Client: A phenylalanine, the first of two side by side in a loop, stands out at this site on Vibrio cholerae UPF0319 protein VC_A0026. How does my 66-residue minibinder meet it?

The target is: KVTMEIPDTIDLLVVNGSSPKLSGGFFDATKKLELEDGEQQIVFRYSPYFSQGNDRIIIDSEVVIATFDAANQELRFDMPKYRDAPQATKAIKTMQWQLLDQQGKAVELRQDRLIKEGMQIGRNFEFETAEYNKKGGVAALTSSMAVQPIAQQEISNATAMAAAEEMLHFWYNKADAETKARFKAFVNQQ

The starting binder is: QSLRAKAERIREAIPEFIEEGKSHTRAEREAGLERFTIWVAKQLGNDMRALFRIVRRIARRALLGD

The two are predicted to dock like this:
């Protein structure tokens, strides 16, 4: 059995071809993933965050795809730490990172990036991973590929803008009077 | 992930987060709220700060009474 500790700065997108099932919630300090022994493929984004008053600034890495063998191990991410958002913005594109076992030893892995041109809204990471494995990239699984997901659909800009408007309307209507007043002030200053 | 899908994920998560938090101490609620806040920020990205602040305020008032 293999376990992985998933910090809140890791957005785990695909594990072995499927969306991951993590144990734990917002009231647990970390979430955990359990896997069978053998070849593992993970797809993730590193998203360190920085406090700025009541705001949180999120700096995203590119999407990483990594493949490694593991058995009877407890794994954790060893990610670079950045002093502030400007440093992270500059350094995260070429970040060096590792998986460490319970003894602190680095796990040998093959890694690559999943790049999608154009619109990022509506990315289907399961589909992108399946296509990556079919093409045999450096981090491709050597085992059977997952069944290809249902045909991918991209959202038009018009649909995305309508969804944004709907979300704004929903949250505005749920806000109390004080919050509405603050939001109106913000909008009027734009 | 589409903006509509993100909105629905956040919308569905809030009541579950609040209900789960009722069984925790105030210190645990504060820590959980911070983790929930980070999760919301990740869903919305840096572009949606006004909406992020609204969601954070709603969750804080429901969970901590502030």

Consultant: That is target Phe26, surrounded by binder Phe17, Arg35, Phe36 and Trp39. The binder's three helices also reach the target's strands around Tyr49 and its helical region around Trp171. Every structure and binding outcome here is computed, and none comes from measurement. Each candidate carries binder mutations and is compared with the template, the best design so far.

Client: Does a candidate with Trp39 to Leu, Ala41 to Trp and Leu51 to Trp gain or lose affinity?

Consultant: It loses predicted affinity, and no reliable pose emerges. In the template, Trp39 rests on target Phe26, Ala41 on target Ile58, and Leu51 among target Met167, Leu168 and Trp171. The new tryptophans may crowd those last two spots, while leucine offers Phe26 less surface.

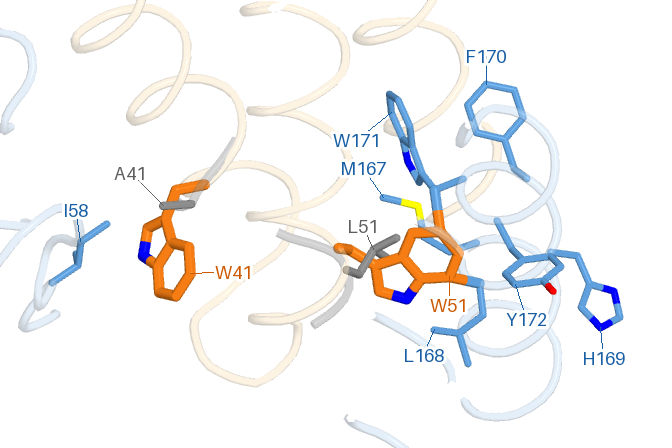
Leu51 to Trp and Ala41 to Trp, with old side chains gray, new ones orange, and target residues including Ile58, Met167 and Trp171 blue. Throughout, dashed lines are the polar contacts of just the one model drawn; the description keeps to bonds found in a majority of the models.

Client: Do Phe17 to Leu and Ser23 to Glu improve the fit?

Consultant: Yes, modelled binding improves, and this becomes the template. Both lie in helix 1. Leu17 keeps the contacts with target Phe26 and Phe27, so an aromatic ring seems unnecessary there. Position 23 has no steady target contact either way. Leucine may fit better, or glutamate may favor the helix.

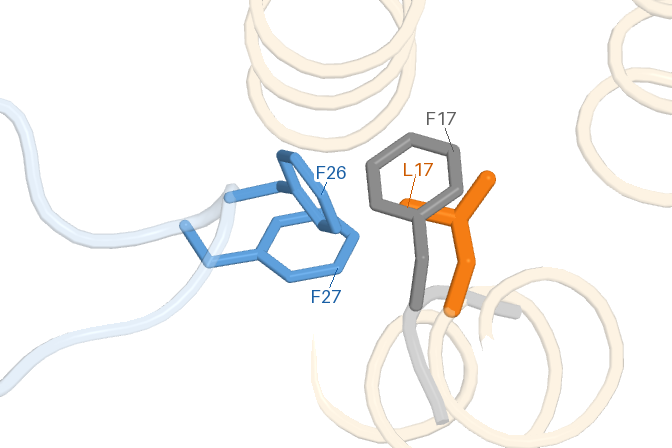
Phe17 to Leu beside target Phe26 and Phe27.

Client: What is your estimate for Arg11 to Glu, Ile14 to Leu and Gly32 to Ala?

Consultant: They likely improve predicted binding, and all three carry forward. In helix 2, Ala32 nestles against target Phe26 and Phe27, which glycine only grazes, and binder Arg29 now reaches Phe27 too. Glu11 touches target Trp171 as well as Phe170, while Leu14 stays on Trp171. Alanine's methyl plausibly fills a gap, though its share cannot be separated.

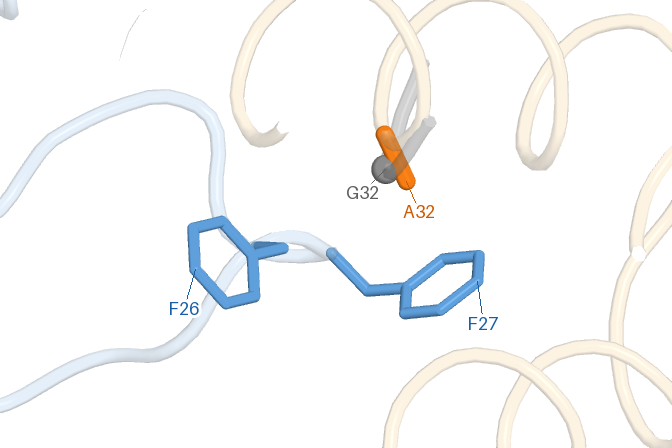
Gly32 to Ala beside target Phe26 and Phe27.

Client: Are Glu11 to Phe, Ile38 to Arg and Ala50 to Glu neutral together?

Consultant: No, they are predicted to be highly detrimental, leaving the binder's placement uncertain. In the template, Ile38 of helix 2 lies against target Tyr49 and Arg56, and Ala50 of helix 3 against target Phe183. Arginine could repel the target's arginine, and glutamate would put a charge against a nonpolar ring.

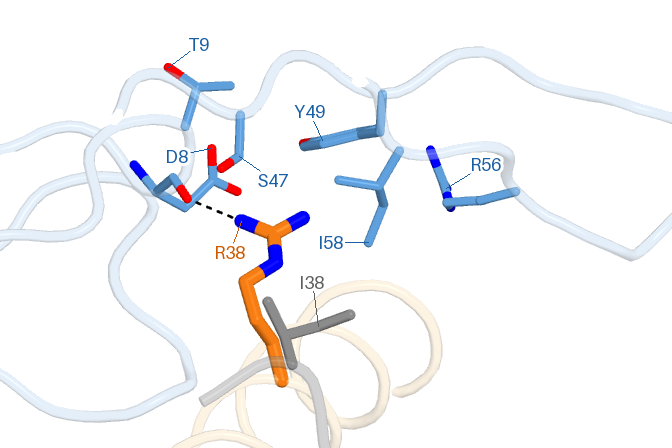
Ile38 to Arg near target Tyr49, Arg56 and Ile58.

Client: What do Ile38 to Arg and Asn46 to Gln do to the strength of the complex?

Consultant: They weaken it greatly in the prediction, with no dependable pose. Arginine again risks repulsion from target Arg56. The template's loop residue Asn46 hydrogen-bonds to the backbone of target Ile58, and glutamine's extra methylene may spoil that geometry.

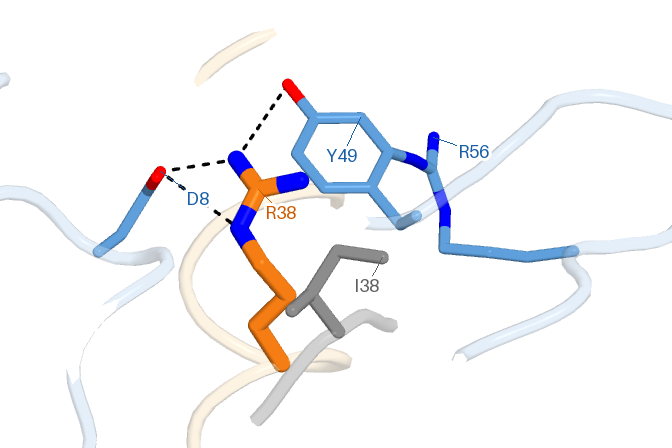
Ile38 to Arg with target Asp8, Tyr49 and Arg56.

Client: Is affinity gained or lost with Phe36 to Leu, Ile38 to Glu and Ile54 to Phe?

Consultant: Much predicted affinity is lost, and the new contacts cannot be trusted. The template sets Phe36 on target Phe26 and Ile54 among target Trp171, Tyr172 and Phe183, where a ring may be too bulky. Glu38 could in principle pair with target Arg56, but it gives up isoleucine's nonpolar surface.

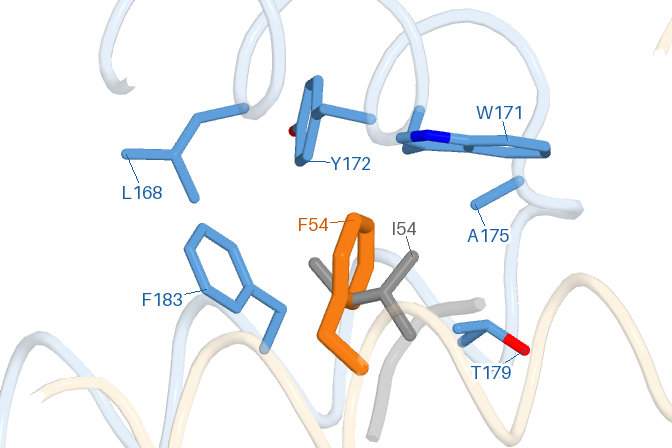
Ile54 to Phe among target Trp171, Tyr172 and Phe183.

Client: Do Glu11 to Arg, Ile38 to Gln and Asp66 to Gln improve complementarity?

Consultant: No, computed binding worsens sharply. Gln38 keeps target Tyr49, adds target Asp8 and hydrogen-bonds to the target's Ser47 backbone, but leaves target Arg56. Arg11 retains target Phe170 without Trp171, and position 66 stays free. The new hydrogen bond apparently fails to repay the lost packing.

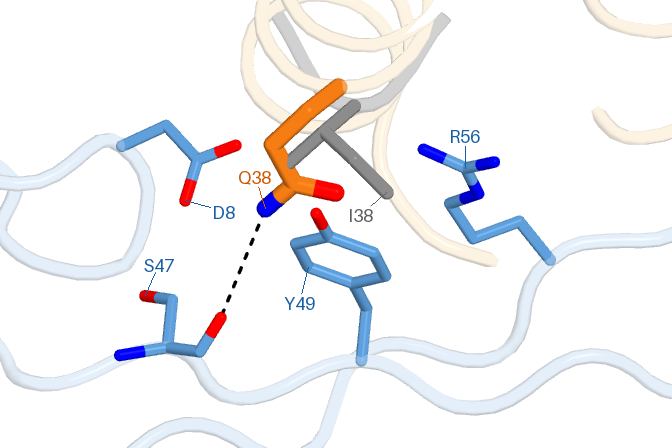
Ile38 to Gln with target Asp8, Ser47, Tyr49 and Arg56.

Client: Would Asn46 to Trp, Ala50 to Tyr and Arg57 to Trp improve, impair or maintain binding?

Consultant: They are expected to impair it severely, and no convincing arrangement appears. Large rings replace the asparagine bonded to the target's Ile58 backbone, the alanine on target Phe183, and the helix 3 arginine along target Thr179 and Arg182. Crowding and a missing hydrogen bond are both plausible causes.

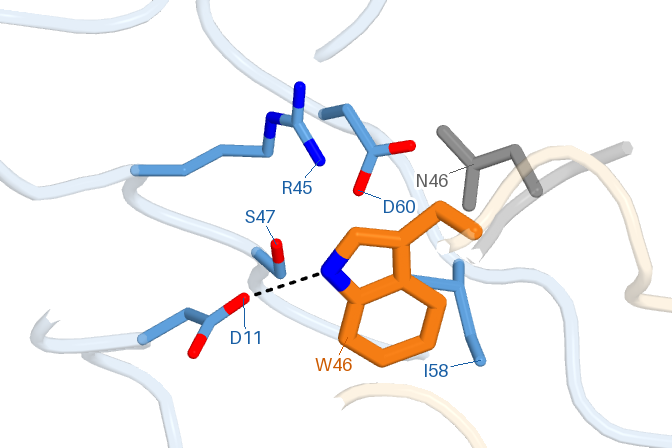
Asn46 to Trp, with the old binder laid onto the new pose, near target Arg45, Ser47 and Ile58.

Client: Is Met48 to Gln a neutral change?

Consultant: No, it is predicted to be slightly beneficial, and it joins the template. This loop methionine only brushes target Ala164, and glutamine makes no lasting contact, so the interface does not explain the gain. A polar side chain may simply suit a position facing water.

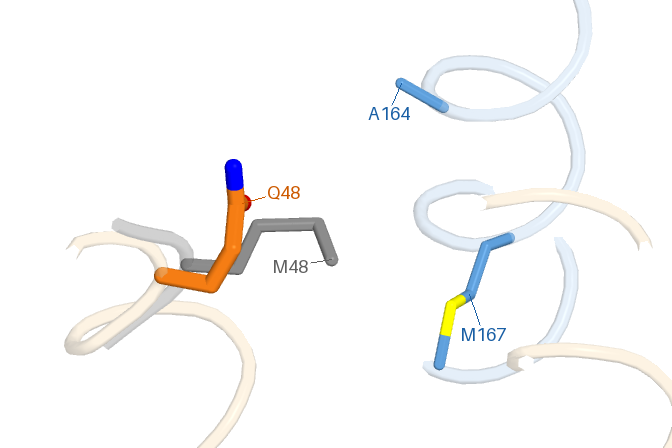
Met48 to Gln near target Ala164 and Met167.

Client: How do Glu11 to Arg, Phe36 to Leu and Arg57 to Tyr affect the complex?

Consultant: They weaken the modelled complex greatly, and the binder shifts. Arg11 reaches target Phe170, whereas Glu11 has no steady partner in this template. Leu36 stays on target Phe26. Tyr57 trades target Thr179 for Phe183 and a hydrogen bond to target Arg182. These contacts look reasonable and leave the loss unexplained.

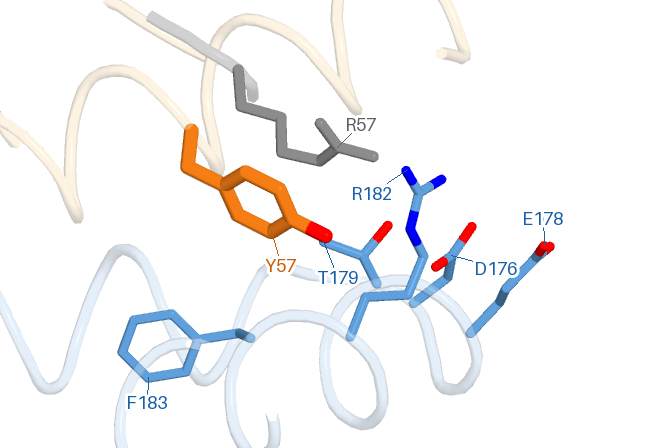
Arg57 to Tyr near target Thr179, Arg182 and Phe183.

Client: Does affinity rise or fall with Glu34 to Gln, Leu44 to Phe and Arg57 to His?

Consultant: Predicted affinity falls steeply. Neutral Gln34 in helix 2 gives up the salt bridge to target Arg56, though it hydrogen-bonds to target Tyr49. Phe44 newly reaches target Trp171, while His57 leaves target Thr179. The binder moves, and its Lys42 and Asn46 lose target Ile58, so weaker attachment to the strands may be responsible.

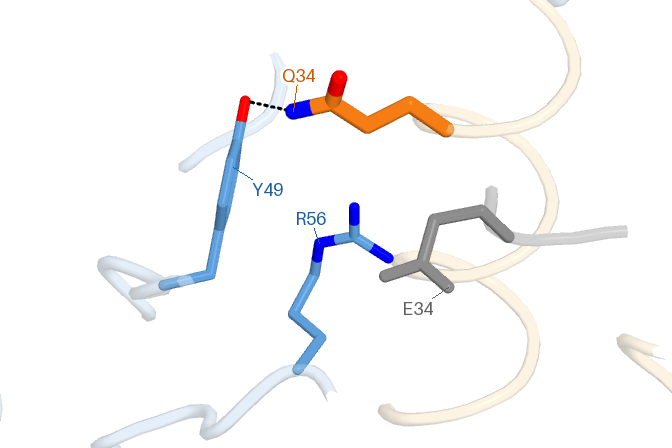
Glu34 to Gln beside target Tyr49 and Arg56.

Client: Does Trp39 to Phe make a better match?

Consultant: No, computed binding is about unchanged, and the template keeps tryptophan. Either ring lies against target Phe26, although the pose moves and some contacts change elsewhere. A smaller aromatic seems sufficient here.

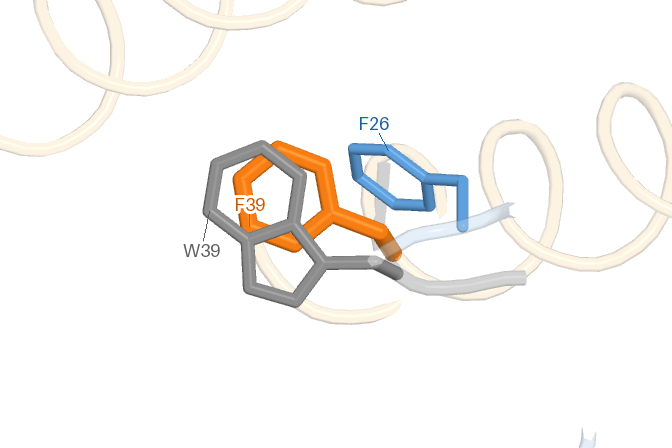
Trp39 to Phe beside target Phe26.

Client: What do you expect from Leu17 to Val and Arg35 to Leu?

Consultant: I expect impaired binding. Val17 still meets target Phe26 and Phe27. Leu35 keeps helix 2 against that loop, but its side chain cannot make arginine's hydrogen bonds to the backbone of target Phe26 and Asp28. The pose changes, and binder Arg29 loses Phe27. The missing bonds are a plausible cause, as is valine's weaker preference for helices.

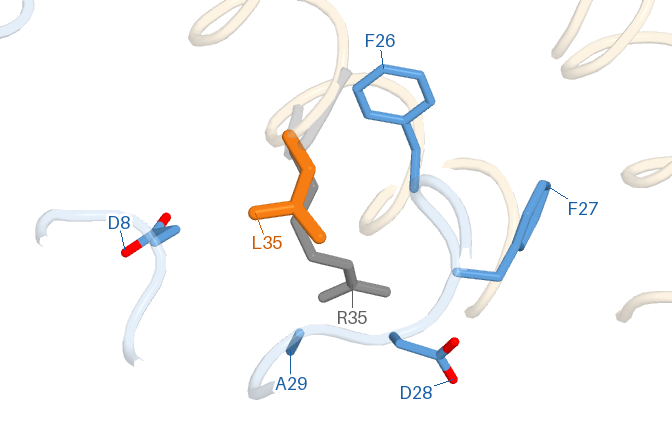
Arg35 to Leu near target Asp8, Phe26, Asp28 and Ala29.

Client: Is the combination of Ile10 to Leu, Ile38 to Val and Arg56 to Leu neutral?

Consultant: No, it is detrimental in the prediction. In an altered pose, the shorter Val38 holds target Tyr49 but loses target Arg56. Replacing the binder's own Arg56 removes a like-charge pairing, but also a hydrogen bond to target Asn54. Position 10 loses only marginal contacts, so the other two look more consequential.

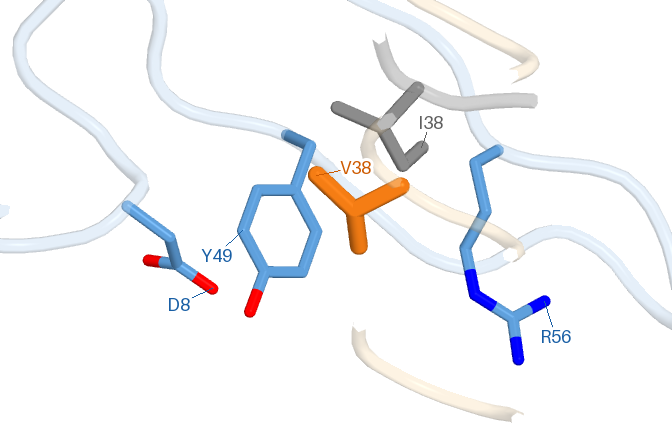
Ile38 to Val with target Asp8, Tyr49 and Arg56.

Client: What happens to the strength of the complex with Glu11 to Phe, Ala32 to Gly and Ile38 to Phe?

Consultant: Its predicted strength drops. Gly32 gives up most of the packing against target Phe26 and Phe27, and Phe11 finds no steady partner. Phe38 spreads over target Asp8, Thr9, Ser47, Tyr49 and Ile58 but leaves target Arg56. The binder shifts, and its Lys42 loses target Asp8 and Ile58, perhaps displaced by the ring.

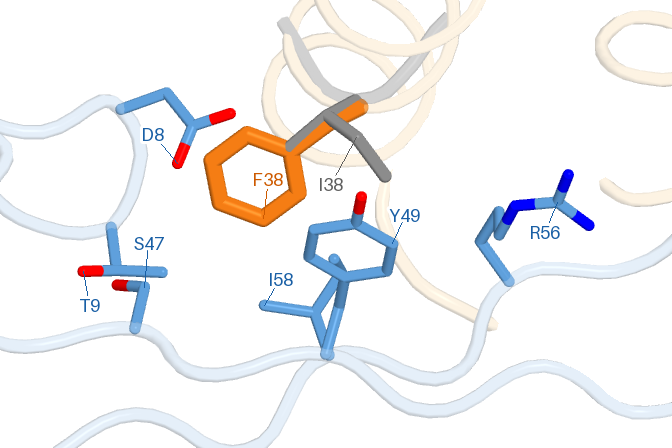
Ile38 to Phe among target Asp8, Ser47, Tyr49, Arg56 and Ile58.

Client: Does the Glu20 to Ala candidate gain or lose affinity?

Consultant: It loses predicted affinity. Both side chains touch target Phe27 from helix 1, and some contacts appear elsewhere, so the cause is unclear. Glutamate's longer side chain may cover more of the ring. As this mutation comes alone, the preference does belong to position 20.

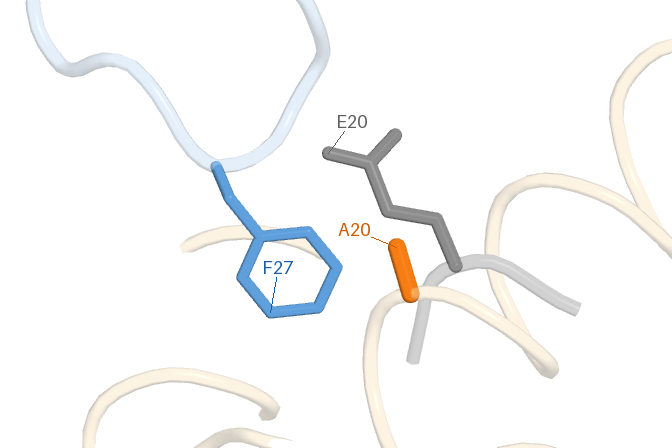
Glu20 to Ala beside target Phe27.

Client: Do Ile38 to Trp and Lys42 to Tyr improve complementarity?

Consultant: No, modelled binding is far worse. Trp38 retains target Tyr49 and Arg56, while Tyr42 swaps lysine's backbone hydrogen bond at target Asp8 for one at target Ser47. The binder repositions, and its Glu34 loses the salt bridge to target Arg56. Two large rings a helical turn apart may be too much for this surface.

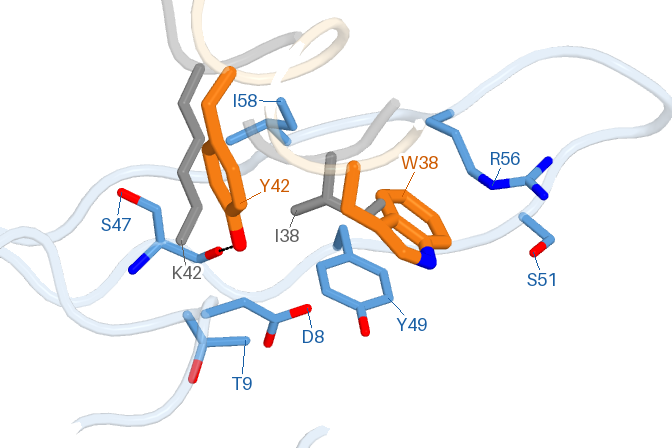
Lys42 to Tyr and Ile38 to Trp near target Asp8, Ser47, Tyr49 and Arg56.

Client: How would you judge Ala7 to Leu with Arg35 to Tyr?

Consultant: They likely impair predicted binding severely. Ala7 in helix 1 fits against target Met167, but the larger leucine loses that contact as the pose changes. Tyr35 touches target Asp8 and bonds to the target's Ala29 backbone, abandoning the bonds to Phe26 and Asp28. That again suggests arginine suits this loop, without isolating it.

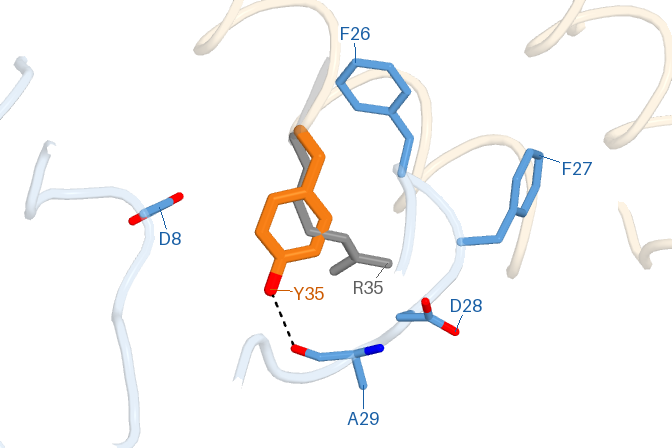
Arg35 to Tyr near target Asp8, Phe26, Asp28 and Ala29.

Client: Are Glu20 to His, Lys42 to Glu and Asn46 to Phe neutral for binding?

Consultant: No, they are computed to be very detrimental, with no trustworthy pose. His20 alters a contact with target Phe27. Glu42 brings negative charge to where lysine meets target Asp8, and the Phe46 side chain cannot hydrogen-bond to the target's Ile58 backbone. Any of these could contribute.

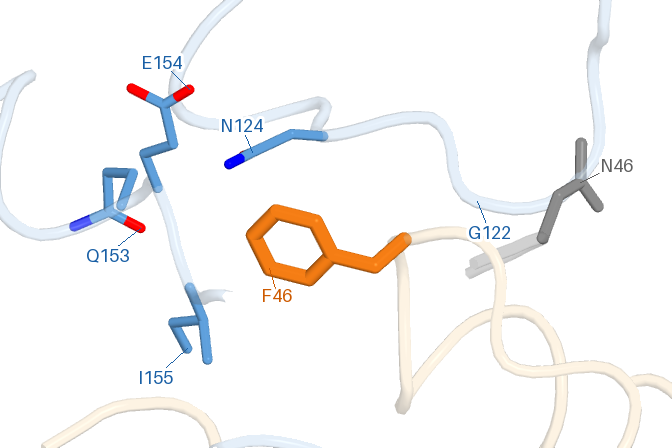
Asn46 to Phe, with the old binder laid onto the new pose, near target Gly122, Asn124 and Ile155.

Client: Which design comes out best overall?

Consultant: The template carrying Arg11 to Glu, Ile14 to Leu, Phe17 to Leu, Ser23 to Glu, Gly32 to Ala and Met48 to Gln. It is predicted to bind far better than the start, with moderate confidence in its interface.

Its sequence is: QSLRAKAERIEEALPELIEEGKEHTRAEREAALERFTIWVAKQLGNDQRALFRIVRRIARRALLGD

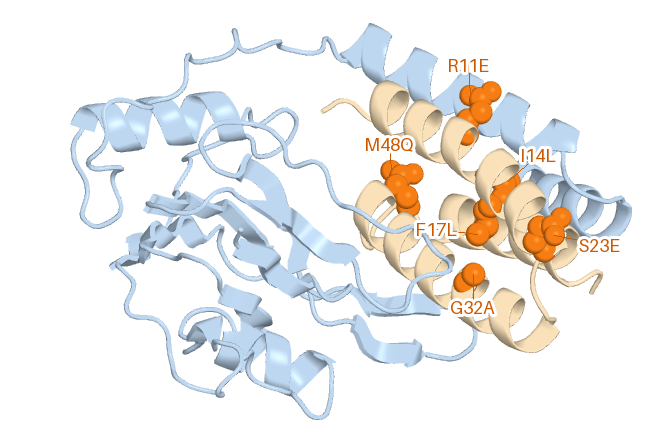
The whole final complex, with the target pale blue, the binder pale orange and side chains that differ from the start as orange spheres.

Client: What does this target want from a binder?

Consultant: The predictions favor close packing around target Phe26 and Phe27, supplied by binder Leu17, Ala32, Phe36 and either tryptophan or phenylalanine at 39. They prefer glutamate to alanine at binder position 20, and retain Arg35 to hydrogen-bond to the target loop's backbone.

Along the strands, they favor binder Ile38 against target Tyr49 and Arg56, flanked by the binder's Glu34 salt bridge and the bonds from its Lys42 and Asn46 to the target backbone. Every candidate replacing Ile38 fares worse, whether the substitute is charged, polar, smaller or aromatic, though each carries other mutations too.

On the target's helices, compact nonpolar groups are favored: binder Ala7 and Leu51 on target Met167, binder Leu14 and Ile58 on target Trp171, and binder Ile54 on target Phe183. The predictions argue against loading these surfaces with larger rings, putting charge at binder position 38, or trading established hydrogen bonds for extra contact. Since most mutations come in groups, these preferences are firmer as a pattern than at any single position.